# Shaping a nanobody against a DUF2922 protein

How can a nanobody hold a surface where greasy side chains lie among acids, amides and exposed backbone? It must cover the nonpolar patches without stranding polar groups that would otherwise bond to water. That is the problem posed by this site on a DUF2922 domain-containing protein from Bacilli.

Target sequence: MTSVLEMKFEAANGKILTLSLNDPKPNLTSTDVSNAMQMIINQDVFHLDGAPLAGVKQARLIDKTITDIL

Starting nanobody: QVQLQESGGGLVQAGGSLRLSCAASGRTDSVYFMGWFRQAPGKEREFVATIRWSNGNTYYTDSVKGRFTISRDNAKNTVYLQMNSLKPDDTAVYYCAAIRLLTLFTPPDEKRYYWGQGTQVTVSS

All structures and effects here come from computation on the interface, and none from experiment. Numbering is sequential along each chain, not by an antibody scheme. Every replacement is in the nanobody, and each mutant is compared with the reference, the best design so far, initially the starting sequence.

## Arginine 52 to isoleucine, tyrosine 59 to histidine

In CDR2, Arg52 forms a salt bridge with target Asp44, while Tyr59 hydrogen-bonds to that acid and contacts target His47 and Pro52. What happens when both change?

Result: The mutant is a far poorer predicted binder, with no reliable pose. Isoleucine cannot pair with an acid, and histidine may reach too short.

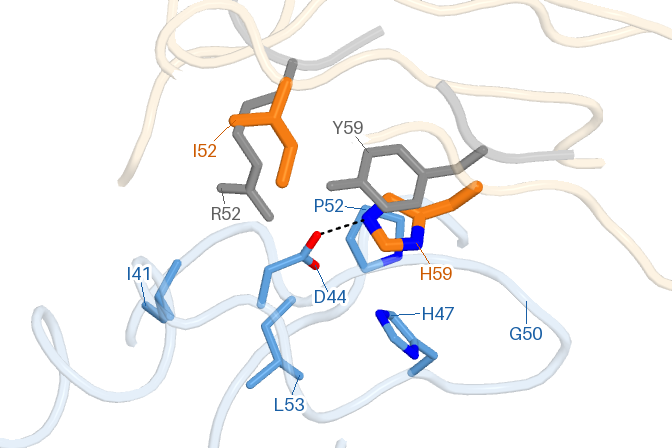
Arginine 52 to isoleucine and tyrosine 59 to histidine near target Asp44, His47 and Pro52, with old side chains gray, new ones orange and target residues blue. Throughout, dashed lines are the polar contacts of just the one model drawn; the text goes by what most predictions agree on, which may be fewer bonds.

## Tyrosine 32 to phenylalanine, leucine 102 to valine

Tyr32 in CDR1 rests against target Ile41 and Ala54 and hydrogen-bonds to Asn42. Leu102 in CDR3 grazes target Val56. How do slightly smaller residues fare?

Result: This better predicted binder becomes the reference. Phe32 gives up the hydrogen bond but keeps the packing, and Val102 bonds backbone to backbone with target Val56. Nanobody Leu104 and Phe105 gain contacts, suggesting that CDR3 settles closer.

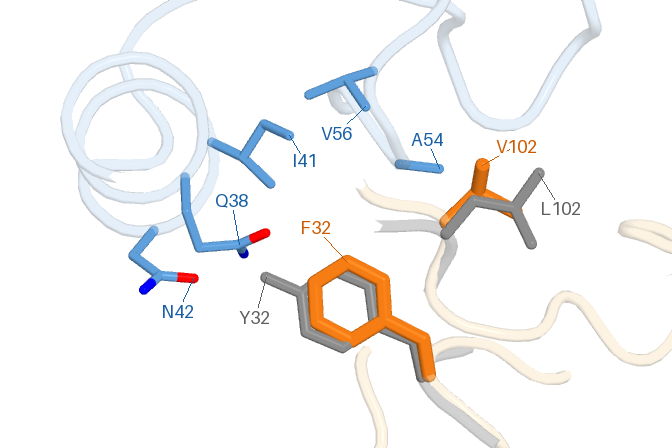
Tyrosine 32 to phenylalanine and leucine 102 to valine, with target Ile41, Asn42, Ala54 and Val56.

## Threonine 103 to serine, leucine 104 to isoleucine

CDR3's Thr103 only brushes the target, while Leu104 lies between helix (Val33, Ser34) and strand (Val56, Gln58, Ala59). Does side-chain shape matter here?

Result: The mutant is a poorer predicted binder. Ser103 makes no lasting contact, Ile104 keeps only target Ser34, and Val102 loses its backbone bond. Branching nearer the backbone may suit this groove badly.

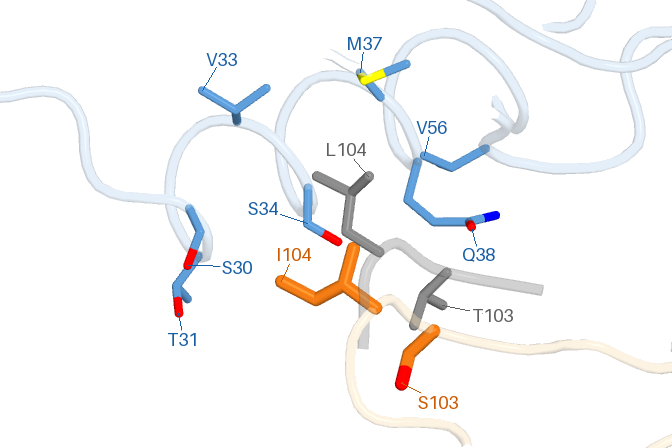
Threonine 103 to serine and leucine 104 to isoleucine, with target Val33, Ser34 and Val56.

## Phenylalanine 32 to methionine, valine 102 to lysine

Phe32 covers target Ile41 and Ala54, and Val102 holds the backbone of target Val56. What do flexible chains do here?

Result: A poorer predicted binder emerges. Lys102 preserves the backbone bond, but Met32 touches only Ile41, so a ring may cover this patch better.

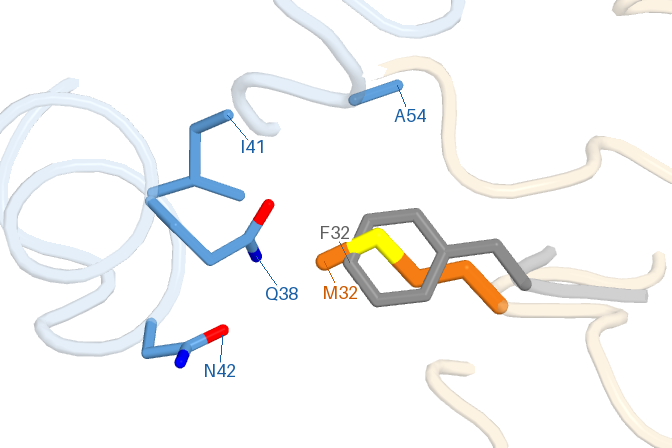
Phenylalanine 32 to methionine, with target Ile41 and Ala54.

## Phenylalanine 33 to isoleucine, tyrosine 59 to threonine

CDR1's Phe33 meets target Pro52 and Ala54, and Tyr59 spans target Asp44, His47 and Pro52. Can branched residues replace both rings?

Result: The model cannot place this far poorer predicted binder with confidence. Both replacements may fall short of Pro52.

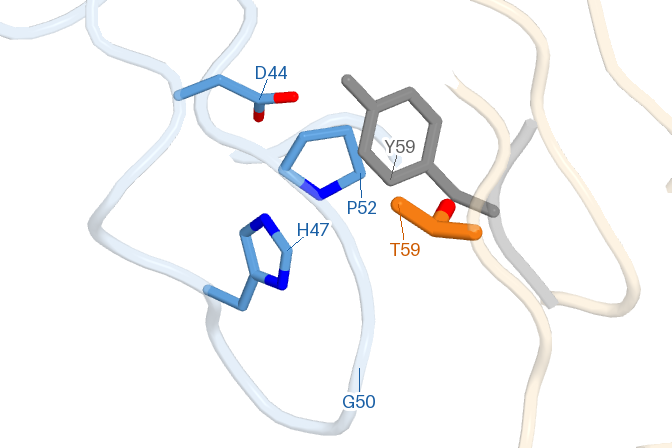
Tyrosine 59 to threonine, with target Asp44, His47 and Pro52.

## Tyrosine 59 to glutamine, leucine 104 to arginine

Tyr59 bonds to target Asp44, and Leu104 sits by target Val33 and Val56. What does added polarity bring?

Result: It gives a much poorer predicted binder with an uncertain pose. Burying arginine's charge in a largely nonpolar groove is a plausible cost, though glutamine may contribute.

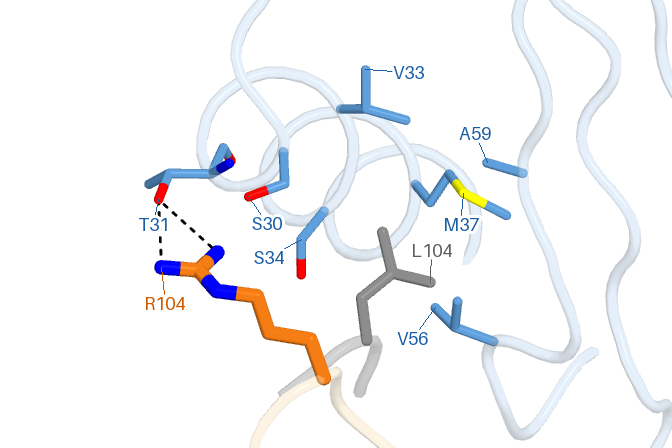
Leucine 104 to arginine, with target Val33, Val56 and Ala59.

## Tyrosine 59 to proline, leucine 104 to valine, phenylalanine 105 to tyrosine, tyrosine 113 to leucine

Tyr59 reaches target Asp44, and Leu104 occupies the groove. In CDR3, Phe105 leans on target Ser30, Thr31 and Ser34, while Tyr113 hydrogen-bonds to Glu10 and the backbone of Ala11 and Gly14. How does the combination fare?

Result: It is a far poorer predicted binder, lacking a dependable pose. Proline may distort the nanobody's strand, but no single cause can be isolated.

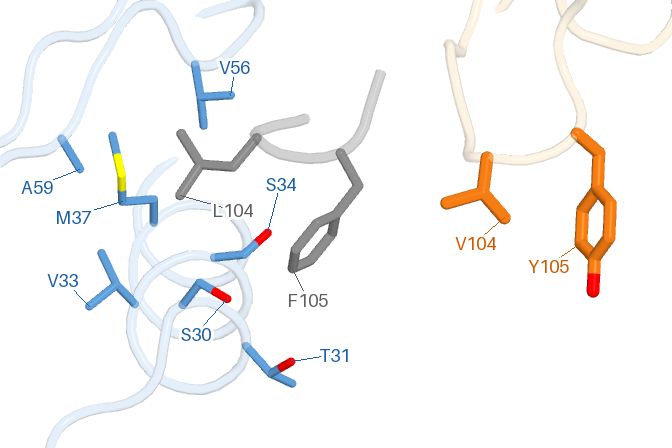
Leucine 104 to valine and phenylalanine 105 to tyrosine, overlaid on the reference pose near target Ser30, Ser34 and Val56.

## Phenylalanine 32 to serine, valine 102 to isoleucine, threonine 106 to serine, arginine 112 to leucine

Phe32 covers target Ile41 and Ala54, and Val102 bonds to target Val56. In CDR3, Thr106 has no stable contact, while Arg112 forms a salt bridge with target Glu10. What follows from changing them together?

Result: The mutant is a poorer predicted binder. Ser32 and Ile102 only skim the target, and Ser106 stays clear. Leu112 touches Glu10 but cannot balance its charge, probably adding to the cost of lost packing.

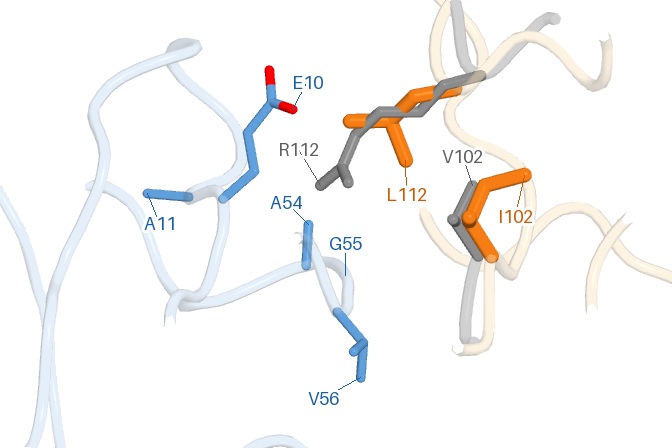
Arginine 112 to leucine and valine 102 to isoleucine, with target Glu10, Ala54 and Val56.

## Threonine 50 to serine, tyrosine 113 to glutamine

CDR2's Thr50 touches target Pro52, and Tyr113 bonds around target Glu10. Can other polar residues stand in?

Result: This mutant is a much poorer predicted binder, with no trustworthy pose. Serine lacks a methyl group that may cover Pro52, though either replacement could be responsible.

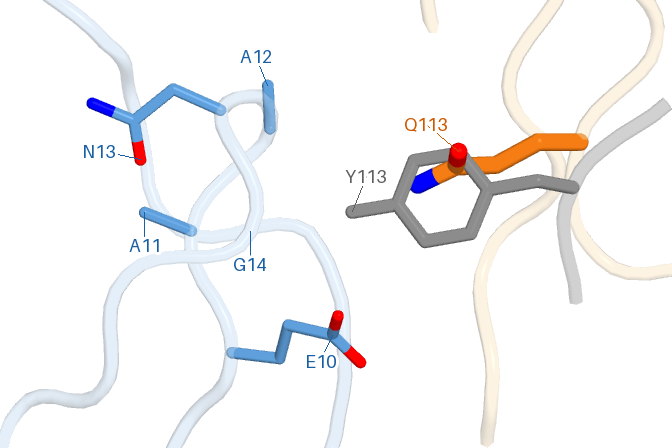
Tyrosine 113 to glutamine, with target Glu10, Ala11 and Gly14.

## Phenylalanine 32 to leucine, tyrosine 113 to valine

Phe32 lies on target Ile41 and Ala54, and Tyr113 bonds to target Glu10 and nearby backbone. Will aliphatic residues serve?

Result: They make a far poorer predicted binder. Leu32 keeps only Ala54, Val113 has no steady partner, and nanobody Leu104 loses some packing. The losses probably add up.

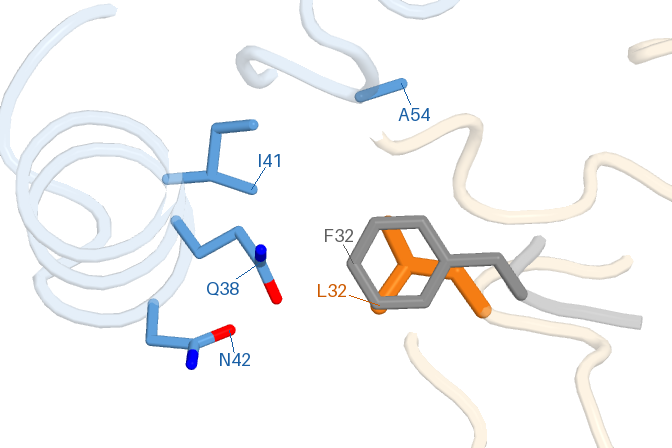
Phenylalanine 32 to leucine, with target Ile41 and Ala54.

## Phenylalanine 32 to leucine, arginine 52 to serine, tyrosine 59 to leucine, isoleucine 99 to threonine

Phe32 contacts target Ile41, Arg52 and Tyr59 share target Asp44, and CDR3's Ile99 touches target Ala12. What comes of changes across all the CDRs?

Result: No convincing pose is found for this far poorer predicted binder. Leaving Asp44 without its partners is one likely cost.

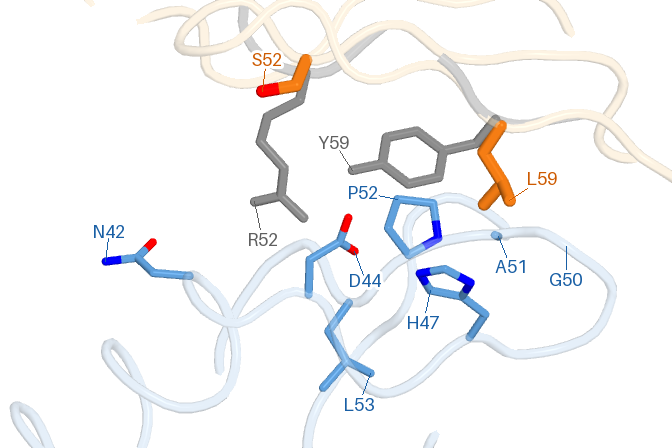
Arginine 52 to serine and tyrosine 59 to leucine, overlaid on the reference pose near target Asp44, His47 and Pro52.

## Phenylalanine 32 to serine, valine 102 to leucine, threonine 106 to serine, arginine 112 to leucine

Again Phe32, Val102 and Arg112 engage target Ile41, Val56 and Glu10 respectively, with Thr106 free. How does this set fare with leucine at 102?

Result: It is a far poorer predicted binder than the reference. The backbone bond and salt bridge are again absent, and nanobody Phe105 leaves target Ser34. Leucine seems less suitable than isoleucine here, although their own contacts do not show why.

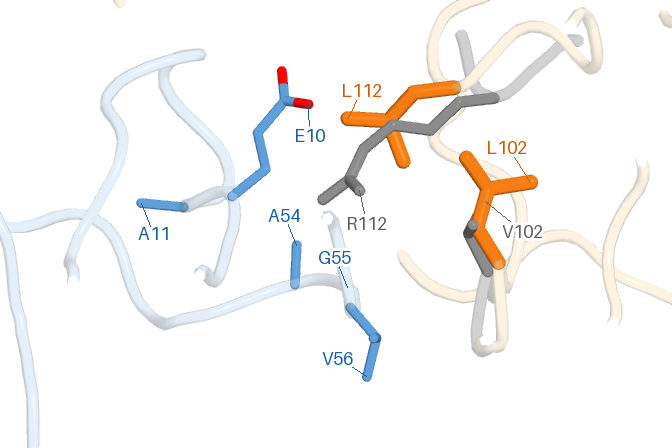
Arginine 112 to leucine and valine 102 to leucine, with target Glu10, Ala54 and Val56.

## Phenylalanine 33 to leucine, tyrosine 59 to asparagine, leucine 104 to phenylalanine, arginine 112 to lysine

Phe33 and Tyr59 flank target Pro52, Leu104 lies in the groove, and Arg112 pairs with target Glu10. What if rings leave the first positions and one enters the groove?

Result: The mutant is a better predicted binder and becomes the reference. Leu33 and Asn59 retain Pro52, Asn59 hydrogen-bonds to target His47, and Lys112 keeps the salt bridge. Phe104 reaches target Met37, perhaps filling the groove more fully. Nanobody Arg52 gains target Asn42, while Phe105 loses its packing. No replacement can be credited alone.

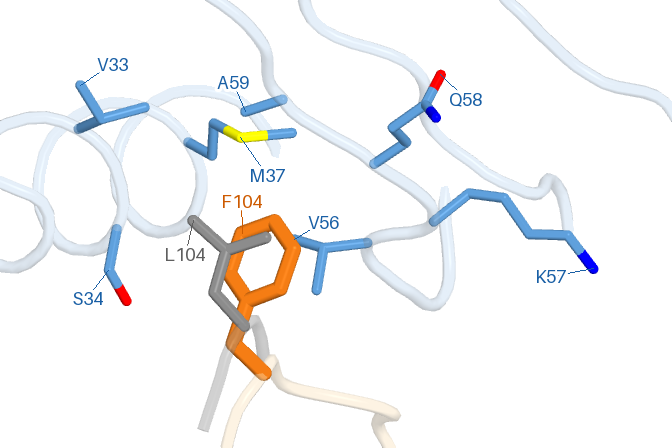
Leucine 104 to phenylalanine, with target Ser34, Met37, Val56 and Gln58.

## Arginine 100 to serine, phenylalanine 104 to isoleucine

CDR3's Arg100 grazes target Ala54, and Phe104 nestles among target Ser34, Met37, Val56 and Gln58. What do smaller side chains do?

Result: They yield a much poorer predicted binder. Neither keeps a steady contact, and nanobody Arg52 loses target Asn42. As before, isoleucine appears to fit the groove poorly.

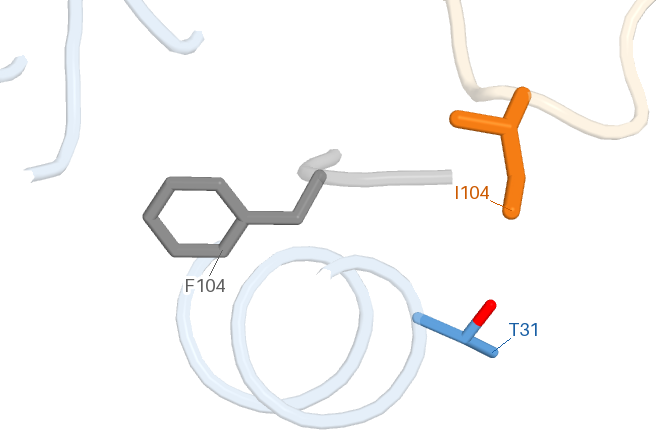
Phenylalanine 104 to isoleucine near target Thr31, with the reference overlaid on the mutant's pose.

## Arginine 52 to asparagine, leucine 101 to isoleucine

Arg52 now bonds to the backbone of target Ile41 and Asn42 as well as pairing with Asp44. CDR3's Leu101 contacts target Ile41 and Ala54. Can a shorter donor and an isomer substitute?

Result: The mutant is a far poorer predicted binder whose placement is uncertain. Asparagine lacks arginine's charge and reach, which may be part of the cause.

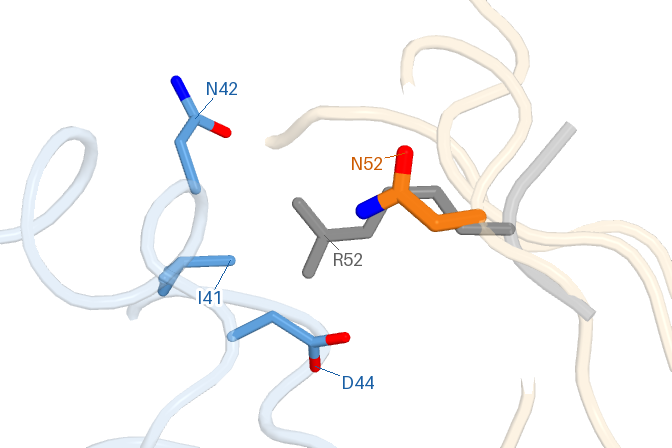
Arginine 52 to asparagine, with target Ile41, Asn42 and Asp44.

## Leucine 101 to isoleucine, tyrosine 113 to methionine

Leu101 rests on target Ile41 and Ala54, while Tyr113 now touches target Ala12 and bonds to its backbone. How do these nonpolar replacements fare?

Result: Again a far poorer predicted binder has no reliable pose. Ile101 is common to both mutants, casting suspicion on its branching, but it is never tested alone.

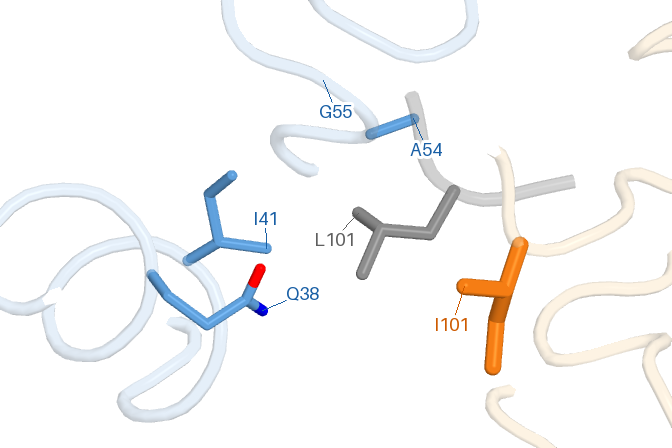
Leucine 101 to isoleucine, overlaid on the reference pose near target Ile41 and Ala54.

## Asparagine 59 to tyrosine, phenylalanine 104 to leucine

Asn59 bonds to target His47, and Phe104 reaches target Met37. What happens when the starting residues return?

Result: The mutant is a poorer predicted binder. Tyr59 regains target Asp44, but nanobody Arg52 loses its salt bridge there, hinting at competition. Leu104 contacts only target Ser34 and Val56. The comparison favors Asn59 and Phe104 as a pair.

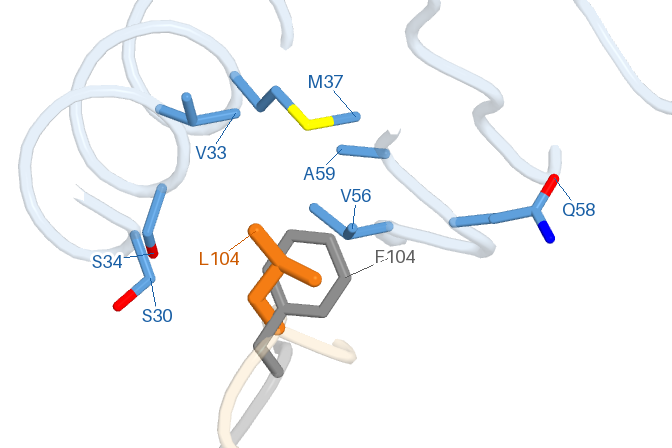
Phenylalanine 104 to leucine, with target Ser34, Met37, Val56 and Gln58.

## Phenylalanine 105 to asparagine, tyrosine 113 to threonine

Phe105 now only brushes target Ser34, and Tyr113 holds target Ala12. What do small polar residues offer?

Result: This better predicted binder becomes the reference. Neither new residue touches the target steadily, so their contacts do not explain the gain.

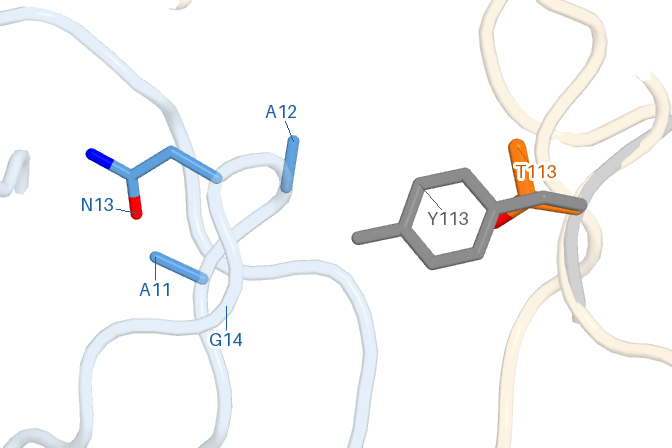
Tyrosine 113 to threonine, with target Ala11, Ala12, Asn13 and Gly14.

## What does this target want?

The last mutant is the best overall, a far better predicted binder than the start, with a confidently modelled interface. It carries Phe32, Leu33, Asn59, Val102, Phe104, Asn105, Lys112 and Thr113.

Final nanobody: QVQLQESGGGLVQAGGSLRLSCAASGRTDSVFLMGWFRQAPGKEREFVATIRWSNGNTNYTDSVKGRFTISRDNAKNTVYLQMNSLKPDDTAVYYCAAIRLVTFNTPPDEKKTYWGQGTQVTVSS

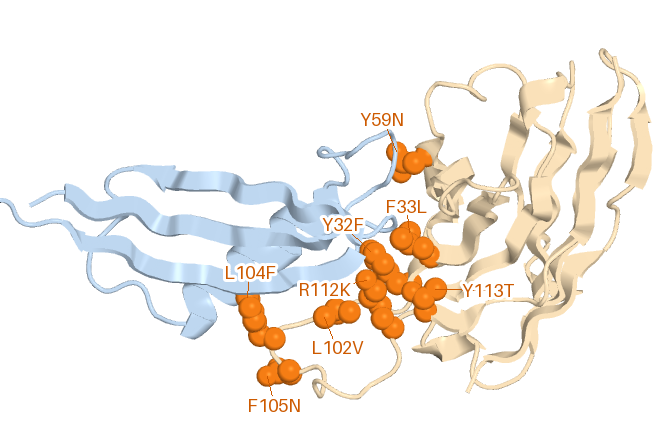
The final complex, with the target pale blue, the nanobody pale orange and side chains that differ from the start as orange spheres.

The predictions favor nonpolar cover in the middle: nanobody Phe32 and Leu101 over target Ile41 and Ala54, and Phe104 against target Met37, Val56 and Gln58. Compact Val102 accompanies backbone pairing with the target strand. Nanobody Leu33, Thr50 and framework Phe47 surround target Pro52, while Ile99 and framework Phe37 meet target Ala12 and Asn13.

The target's acids favor positive partners, Arg52 for Asp44 and lysine or arginine at 112 for Glu10. Nanobody Asn57 and Asn59 add hydrogen bonds to Asp44, and Asn59 also reaches His47. Positions 105 and 113 can be small and polar in this final setting.

The predictions argue against removing either positive charge, losing the ring at 32, placing isoleucine at 101, or putting a charged or beta-branched residue at 104. Because replacements always come in combinations, each of these preferences remains an inference.